# Tuning a minibinder for a Streptomyces homing endonuclease domain

The binder covers a surface made mostly of β-strands and their neighboring loops, where aromatic and polar side chains lie among several arginines. This surface belongs to a DOD-type homing endonuclease domain-containing protein from an unclassified Streptomyces. All structures and binding outcomes here are computed predictions, and none is an experimental measurement.

Target sequence: MKALTIRQPHAYLAGVLRGDGWLNNDLCLRVADRDFAETFAAAIRDGYNCTAKVNVDERGYFLVRRHSAGRFEHLRTFKPGSPEEQAAWLRGYFDSEGNAQLTPRRANGARSFSRRVSFYSTNEETLRMADGHLATFGLTTRRCTFKPSKGHLGTLPVHELALRSSKQQYSTFAELVGSSIERKRNTLALIAASYCDDMSAVRREMQARGVATRIARRDAGGAY

Starting binder, 63 residues: RRLDDDLDIRFRGAKIRFFRRRGRRYALVRFKNPDGDYMAFLYRFDPRAGEWRFRRVIPNVDD

Co-folded model of the target and the binder:
Amino acid sequence: MKALTIRQPHAYLAGVLRGDGWLNNDLCLRVADRDFAETFAAAIRDGYNCTAKVNVDERGYFLVRRHSAGRFEHLRTFKPGSPEEQAAWLRGYFDSEGNAQLTPRRANGARSFSRRVSFYSTNEETLRMADGHLATFGLTTRRCTFKPSKGHLGTLPVHELALRSSKQQYSTFAELVGSSIERKRNTLALIAASYCDDMSAVRREMQARGVATRIARRDAGGAY
Amino acid sequence: RRLDDDLDIRFRGAKIRFFRRRGRRYALVRFKNPDGDYMAFLYRFDPRAGEWRFRRVIPNVDD
Repeated sequence: MKALTIRQPHAYLAGVLRGDGWLNNDLCLRVADRDFAETFAAAIRDGYNCTAKVNVDERGYFLVRRHSAGRFEHLRTFKPGSPEEQAAWLRGYFDSEGNAQLTPRRANGARSFSRRVSFYSTNEETLRMADGHLATFGLTTRRCTFKPSKGHLGTLPVHELALRSSKQQYSTFAELVGSSIERKRNTLALIAASYCDDMSAVRREMQARGVATRIARRDAGGAY
Repeated sequence: RRLDDDLDIRFRGAKIRFFRRRGRRYALVRFKNPDGDYMAFLYRFDPRAGEWRFRRVIPNVDD
């Protein structure tokens, strides 16, 4: 497993904190993807000149926990100040809350793929921040809100911020933001490549990766 | 606000699967997204609040 080098580690960590990361007395991440956890730990080491390591818990999840009273507090209100920081923040947030999906069509003859690159949150302000950073790179988006019906699951709507669908949109996002998670990075690449005449090659690669994804889901406990 | 993009999770064939993991209760709510593809919202129960809290999206779930 390889950690990707993050050139803007404070921005990256701030983005992760908007999603899967948390900060109390410790800066923490607990995830199913080792490459995500290793990138998080490396960002701590590079950004604060301190130790950080990935531990594996009893169910195979990857945990990073770094204690430091006060050292990380600035991340709670971190605001990216450059395009490089905005891209790193977006990657950290995408690694946490982002989704890349390429689905073969089931309908007759129209489109061969459904494509989606998106962020999900109950926190609209975080999505507005992400949208603003995406705009720096000329990326445009659309919004969708998923309201739960009356009942037993959650009272807060889930908001979606999705890239408007085009080859240029997906290629730009994959190039300038991307993902530290190999699984997500590979899907982003397939989405961009799916705008080609040889869709059979894309479908074959998706099938091969589908087997790998199914194995990883079993190791991480299925739906989570 | 306009609700033309809104989706009522519980109304049109949404299926819910409950399970436990490391002593925590989860619910997986599968539904058909606006593109006609299945995806799921994962919820975790917060016993202090007495509420289910949204955690993440799971793409490409089987029907």

At the start, the binder's first strand pairs with the target's backbone at Thr145 and Lys147, while binder Phe41 rests against target Tyr120, Phe146 and Val158. Each variant is built on and compared with the reference, the best design so far. Mutations always refer to the binder.

## 1. F54Y

Relative to the reference, is the F54Y variant a tighter or a looser binder?

Prediction: Neither; affinity about matches, and the reference stays.

Phe54, on the binder's fifth strand, packs against target Tyr120, Thr122 and Val158. Tyrosine keeps the latter two contacts, suggesting that either aromatic ring suits this patch.

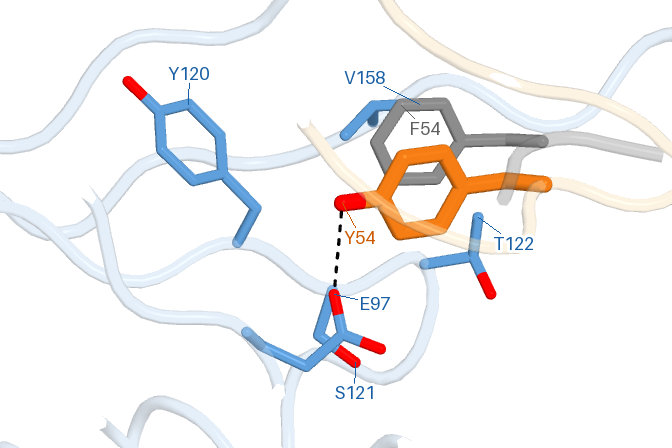
F54Y near target Tyr120, Thr122 and Val158, with the old side chain gray, the new one orange and target residues blue. Here and below, any dashes link polar atoms that lie close in one sampled model; the text goes by what most predictions agree on, which may be fewer bonds.

## 2. W52R

True or false: W52R strengthens binding to the target.

Prediction: False; binding gets far weaker, and the mutation is dropped.

Trp52, also on the fifth strand, lies against target Leu153 and hydrogen-bonds to the backbone of target His152. With arginine, the binder cannot be placed reliably. A flexible, charged chain is probably a poor substitute for a broad ring against leucine.

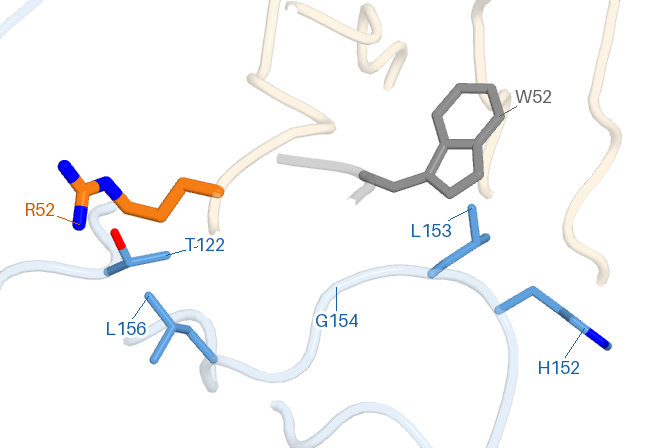
W52R overlaid on the earlier pose, near target His152 and Leu153.

## 3. F11L and Y38P

Would ordering F11L with Y38P give me a better binder than I have now?

Prediction: Yes, a better binder, which becomes the reference.

In the binder's first strand, Phe11 has no lasting contact, whereas Leu11 meets target Phe146. In its fourth strand, Tyr38 only grazes target Gln101, whereas Pro38 hydrogen-bonds to it through the backbone. Either mutation, or both, could account for the gain.

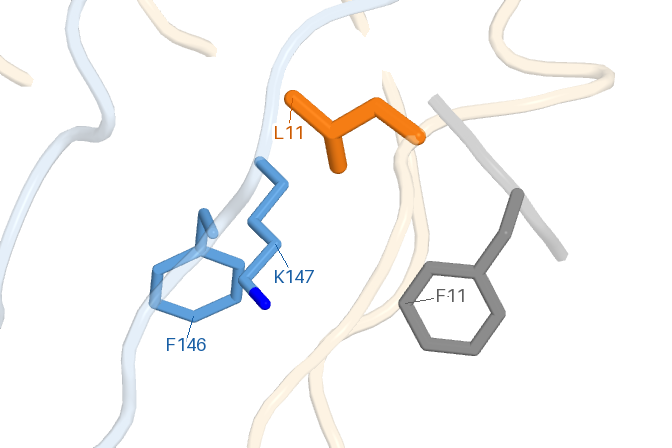
F11L near target Phe146 and Lys147, with the old binder overlaid on the new pose.

## 4. D35Q

Would D35Q tighten or loosen the grip on the target?

Prediction: Neither, likely. Asp35 stays.

This binder loop residue forms salt bridges with target Arg116 and Arg142. Glutamine instead hydrogen-bonds to target Ser114 and Arg116, and through its backbone to Arg105. These neutral bonds may compensate for the lost charge pairing.

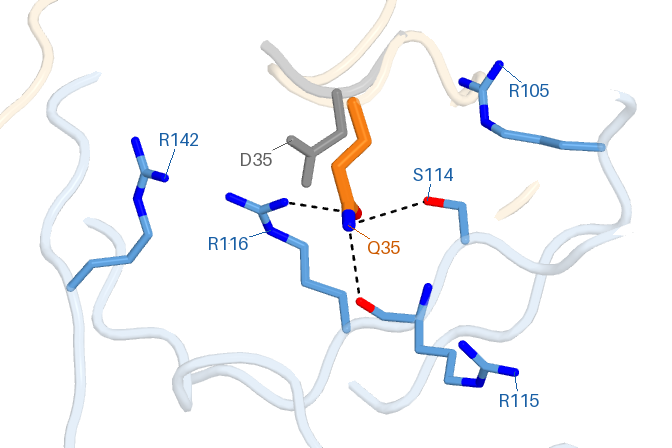
D35Q among target Arg105, Ser114, Arg116 and Arg142.

## 5. L7S and N33E

Good or bad for binding: L7S with N33E?

Prediction: Neither good nor bad, so the reference stays.

Binder Leu7 pairs backbone to backbone with target Arg143 and Thr145, and serine keeps only the Thr145 link. Binder Asn33 brushes target Arg116, while glutamate finds no regular partner. Arg116 trades its salt bridge with binder Asp35 for one with Asp37, so gains and losses may cancel.

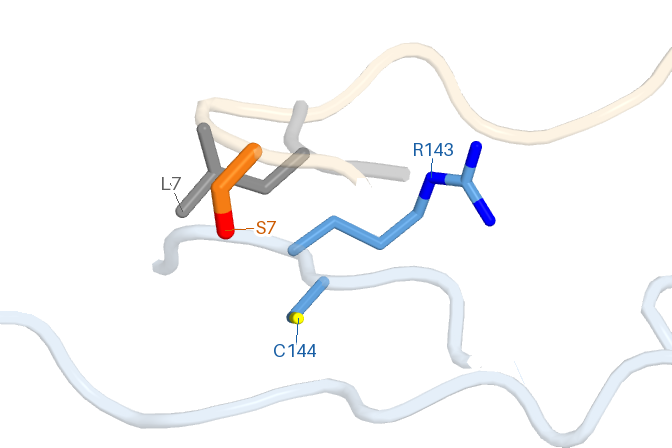
L7S beside target Arg143 and Cys144.

## 6. D6N, L11D and V29L

What would you expect if D6N, L11D and V29L were applied together?

Prediction: Expect roughly unchanged binding. None is kept.

Binder position 6 shifts its faint contact from target Arg143 to Thr145 and Lys147, and position 29 loses a marginal one with target Leu153. Asp11 gives up leucine's packing on target Phe146, but binder Leu7 now reaches that ring, perhaps covering the loss.

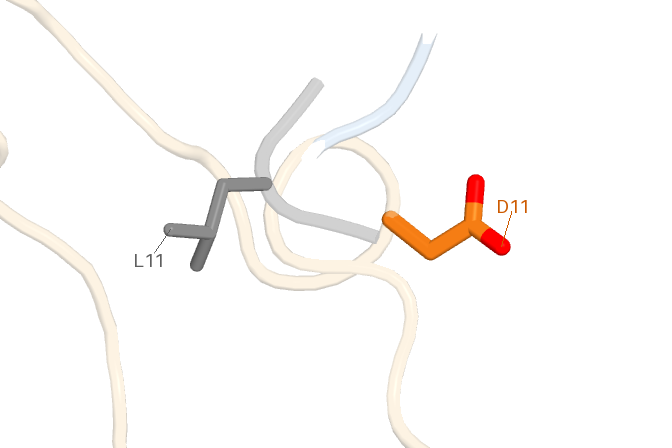
L11D with the old binder overlaid on the new pose and no target residue near enough to show.

## 7. R2Q

Relative to the reference, is the R2Q variant a tighter or a looser binder?

Prediction: Neither; affinity is about the same, and Arg2 stays.

Neither arginine nor glutamine engages the target consistently from this position near the binder's N-terminus, which likely explains why removing the charge matters little.

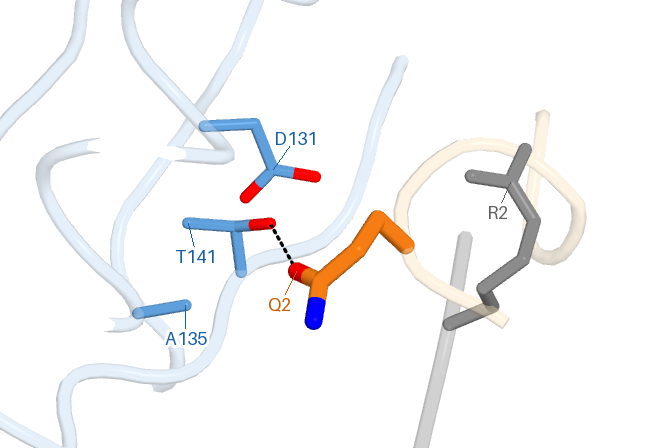
R2Q with target Asp131, Ala135 and Thr141.

## 8. R10I, R22H and F54Y

True or false: R10I, R22H and F54Y together strengthen binding.

Prediction: True, binding improves, and all three enter the reference.

Binder Arg10 skims target Lys147, whereas isoleucine, a β-branched residue well suited to strands, packs on target Ser149. Binder His22 keeps arginine's contact with target Arg59 without pressing like charges together. Tyr54 again sits on target Thr122 and Val158.

Shedding positive charge may help on this basic surface. F54Y alone made no clear difference earlier, but this variant cannot apportion the credit.

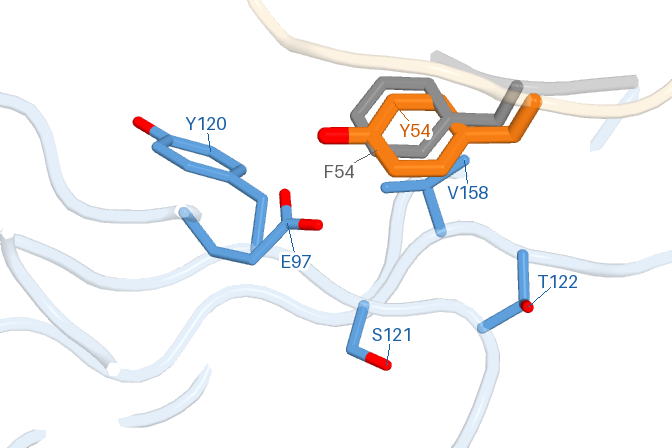
F54Y near target Tyr120, Thr122 and Val158.

## 9. D8N

Would ordering D8N give me a better binder than I have now?

Prediction: No, an equivalent binder. Asp8 stays.

Asp8, in the binder's first strand, lies against target Lys147 and forms a salt bridge with it. Asparagine has only glancing contact with Lys147 and Thr145. The bridge apparently adds little, as is common for charge pairs exposed to water.

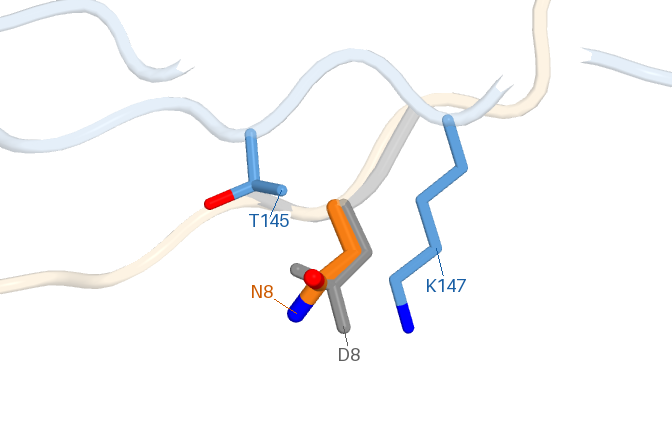
D8N beside target Thr145 and Lys147.

## 10. D63W

Would D63W tighten or loosen the grip on the target?

Prediction: Neither, likely, and the mutation is left out.

The binder's last residue has no persistent target contact as either aspartate or tryptophan. A large ring presumably offers nothing without a surface to rest on.

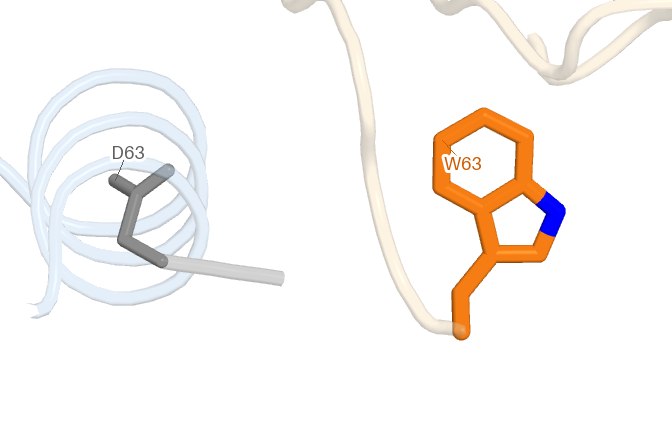
D63W with the old binder overlaid on the new pose and no target residue within drawing range.

## 11. L7F, V29A and Y54V

Good or bad for binding: L7F, V29A and Y54V together?

Prediction: Bad. The reference stays.

Binder Phe7 preserves leucine's backbone pairing and its contact with target Cys144. Binder position 29 exchanges a light touch on target Leu153 for one on His152. Val54 still reaches target Val158 but loses Thr122.

The binder also shifts, and its Phe41 leaves target Tyr120. Losing the ring at position 54 is a plausible cause, though it is not tested alone.

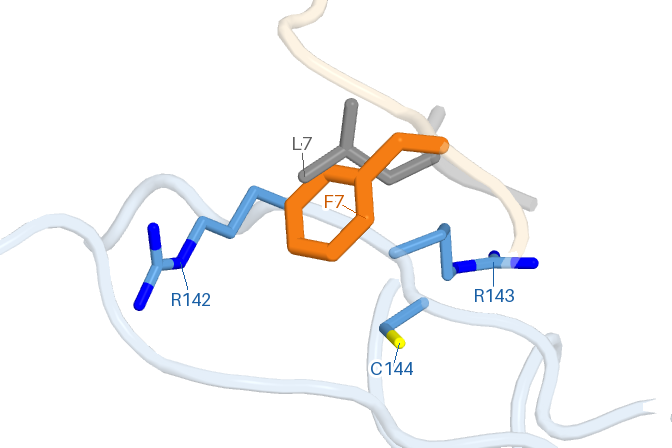
L7F beside target Arg142, Arg143 and Cys144.

## 12. H22R

What would you expect if H22R were applied to the binder?

Prediction: Expect roughly unchanged binding. His22 stays.

Both residues pack on target Arg59 from a binder loop. Arginine brings back the like-charge pairing but adds a salt bridge to target Glu58, which may offset it. This reversal suggests that R22H is not the main source of variant 8's gain.

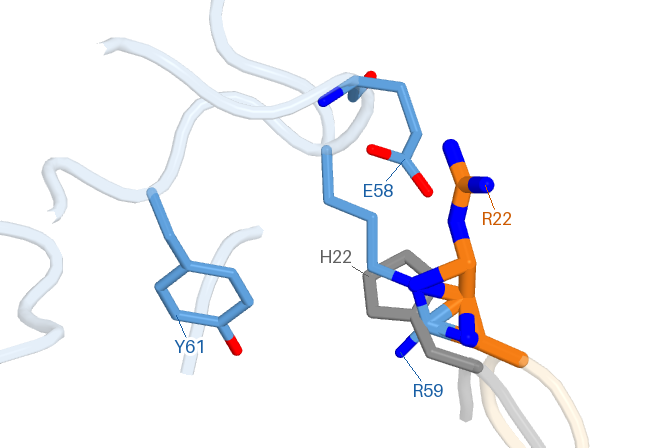
H22R near target Glu58, Arg59 and Tyr61.

## 13. Y54G and V61Q

Relative to the reference, is the variant with Y54G and V61Q a tighter or a looser binder?

Prediction: Far looser, and both mutations are dropped.

No dependable binding arrangement emerges. Binder Val61 has no regular target contact to lose, whereas Tyr54 covers target Thr122 and Val158. Glycine removes that packing and tends to destabilize strands, making Y54G the likelier cause.

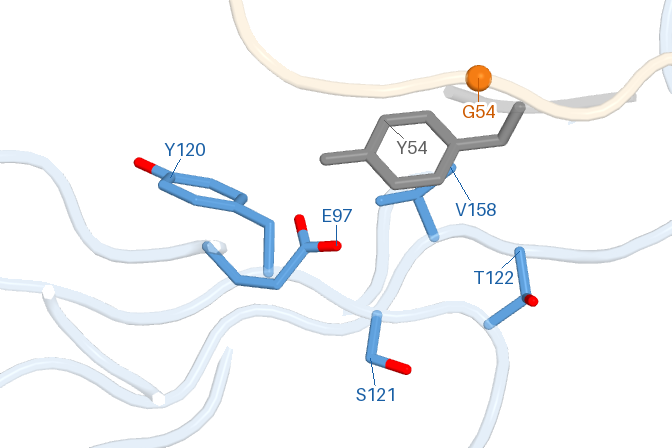
Y54G overlaid on the earlier pose, near target Tyr120, Thr122 and Val158.

## 14. L7A, F31L and F41Y

True or false: L7A, F31L and F41Y together strengthen binding.

Prediction: False; binding gets much weaker, and the reference stays.

Binder Ala7 loses the backbone pairing with target Arg143 and Thr145 and the packing on Cys144. Binder Leu31 still meets target Phe146, as phenylalanine did. Binder Tyr41 keeps target Phe146 and Val158 but loses Tyr120, and the whole binder moves.

Serine was tolerated at position 7 in variant 5, so a small side chain there is unlikely to be the full explanation. The changes around Phe146 may contribute.

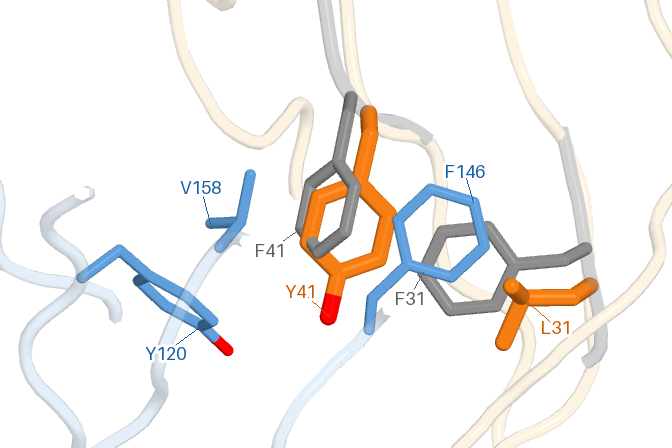
F41Y and F31L around target Tyr120, Phe146 and Val158.

## 15. M39Q

Would ordering M39Q give me a better binder than I have now?

Prediction: Yes, a better binder, which becomes the reference.

Met39, on the binder's fourth strand, simply packs on target Tyr120. Glutamine hydrogen-bonds to both Tyr120 and target Gln101, and also lies against Gln101. Its amide, similar to methionine in reach, seems better matched to these polar neighbors. Elsewhere, binder Asp4 gains a salt bridge with target Arg164, and binder Pro34 meets target Arg116.

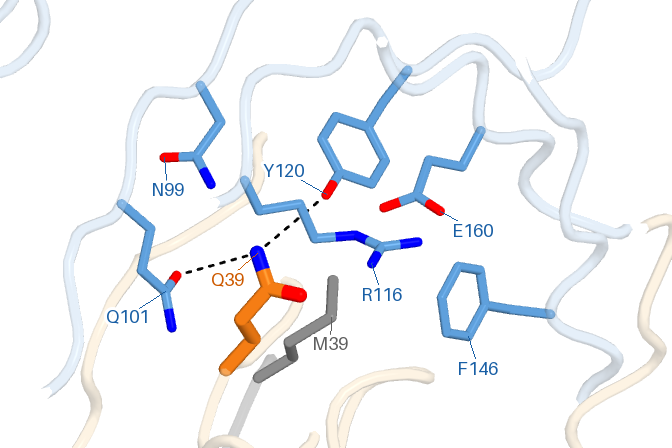
M39Q among target Asn99, Gln101, Arg116 and Tyr120.

## 16. R1W, I9Q and H22S

Would R1W, I9Q and H22S together tighten or loosen the grip on the target?

Prediction: Loosen it greatly. None is kept.

Binder position 1 moves from target Thr140 to Leu127, Arg128 and Arg143. Binder Ser22 retains only a trace of histidine's contact with target Arg59. Binder Ile9 packs on target Cys144 and Phe146 and pairs with the backbone of Thr145 and Lys147, and glutamine loses all of this.

Binder Leu11 also unpairs from Lys147, and binder Gln39 loses its bond to Gln101. Disrupted strand pairing from I9Q is the leading suspect, although the mutation is not isolated.

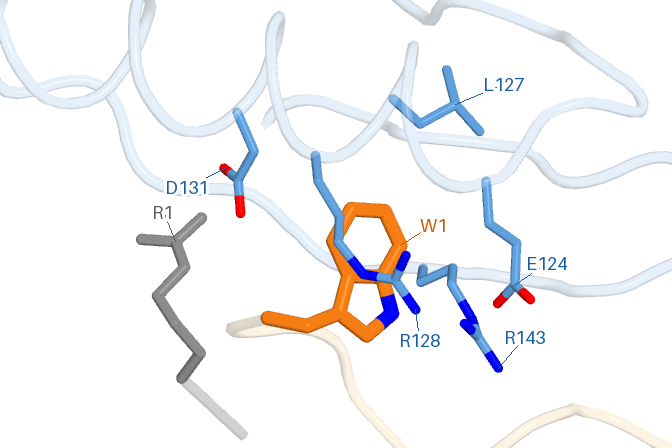
R1W near target Leu127, Arg128 and Arg143, with the old binder overlaid on the new pose.

## What the predictions favor

The best design is variant 15, carrying R10I, F11L, R22H, Y38P, M39Q and F54Y. It is predicted to bind far better than the starting binder, with a confidently modelled interface.

Final binder: RRLDDDLDIILRGAKIRFFRRHGRRYALVRFKNPDGDPQAFLYRFDPRAGEWRYRRVIPNVDD

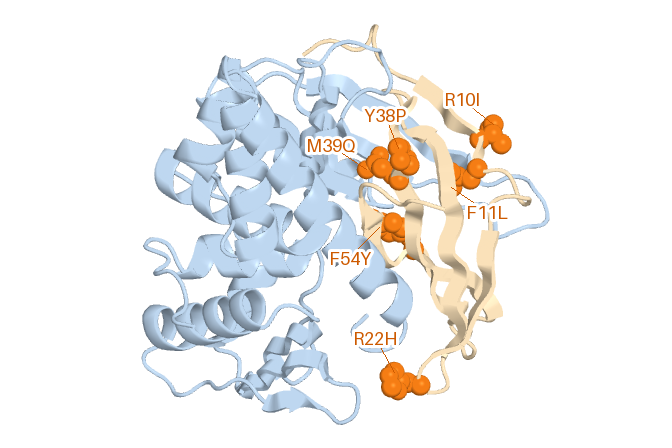
The final complex, with the target pale blue, the binder pale orange and side chains that differ from the start as orange spheres.

The predictions favor a binder whose first strand, through Leu7, Ile9 and Leu11, pairs with the target from Arg143 to Ser149. Beside it, hydrophobic binder residues Ile9, Phe31 and Phe41 cover target Phe146, though their individual contributions are untested.

They also favor tryptophan at binder position 52 against target Leu153, and phenylalanine or tyrosine at position 54 against target Thr122 and Val158. At position 39, a glutamine that hydrogen-bonds to target Gln101 and Tyr120 gives the only predicted gain traced to a single mutation.

Individual changes at binder positions 2, 8, 22, 35 and 63 leave predicted binding about the same. The changes to avoid are arginine at position 52 and, judging from combined mutations, small residues at position 54 or substitutions that unpair the first strand from the target.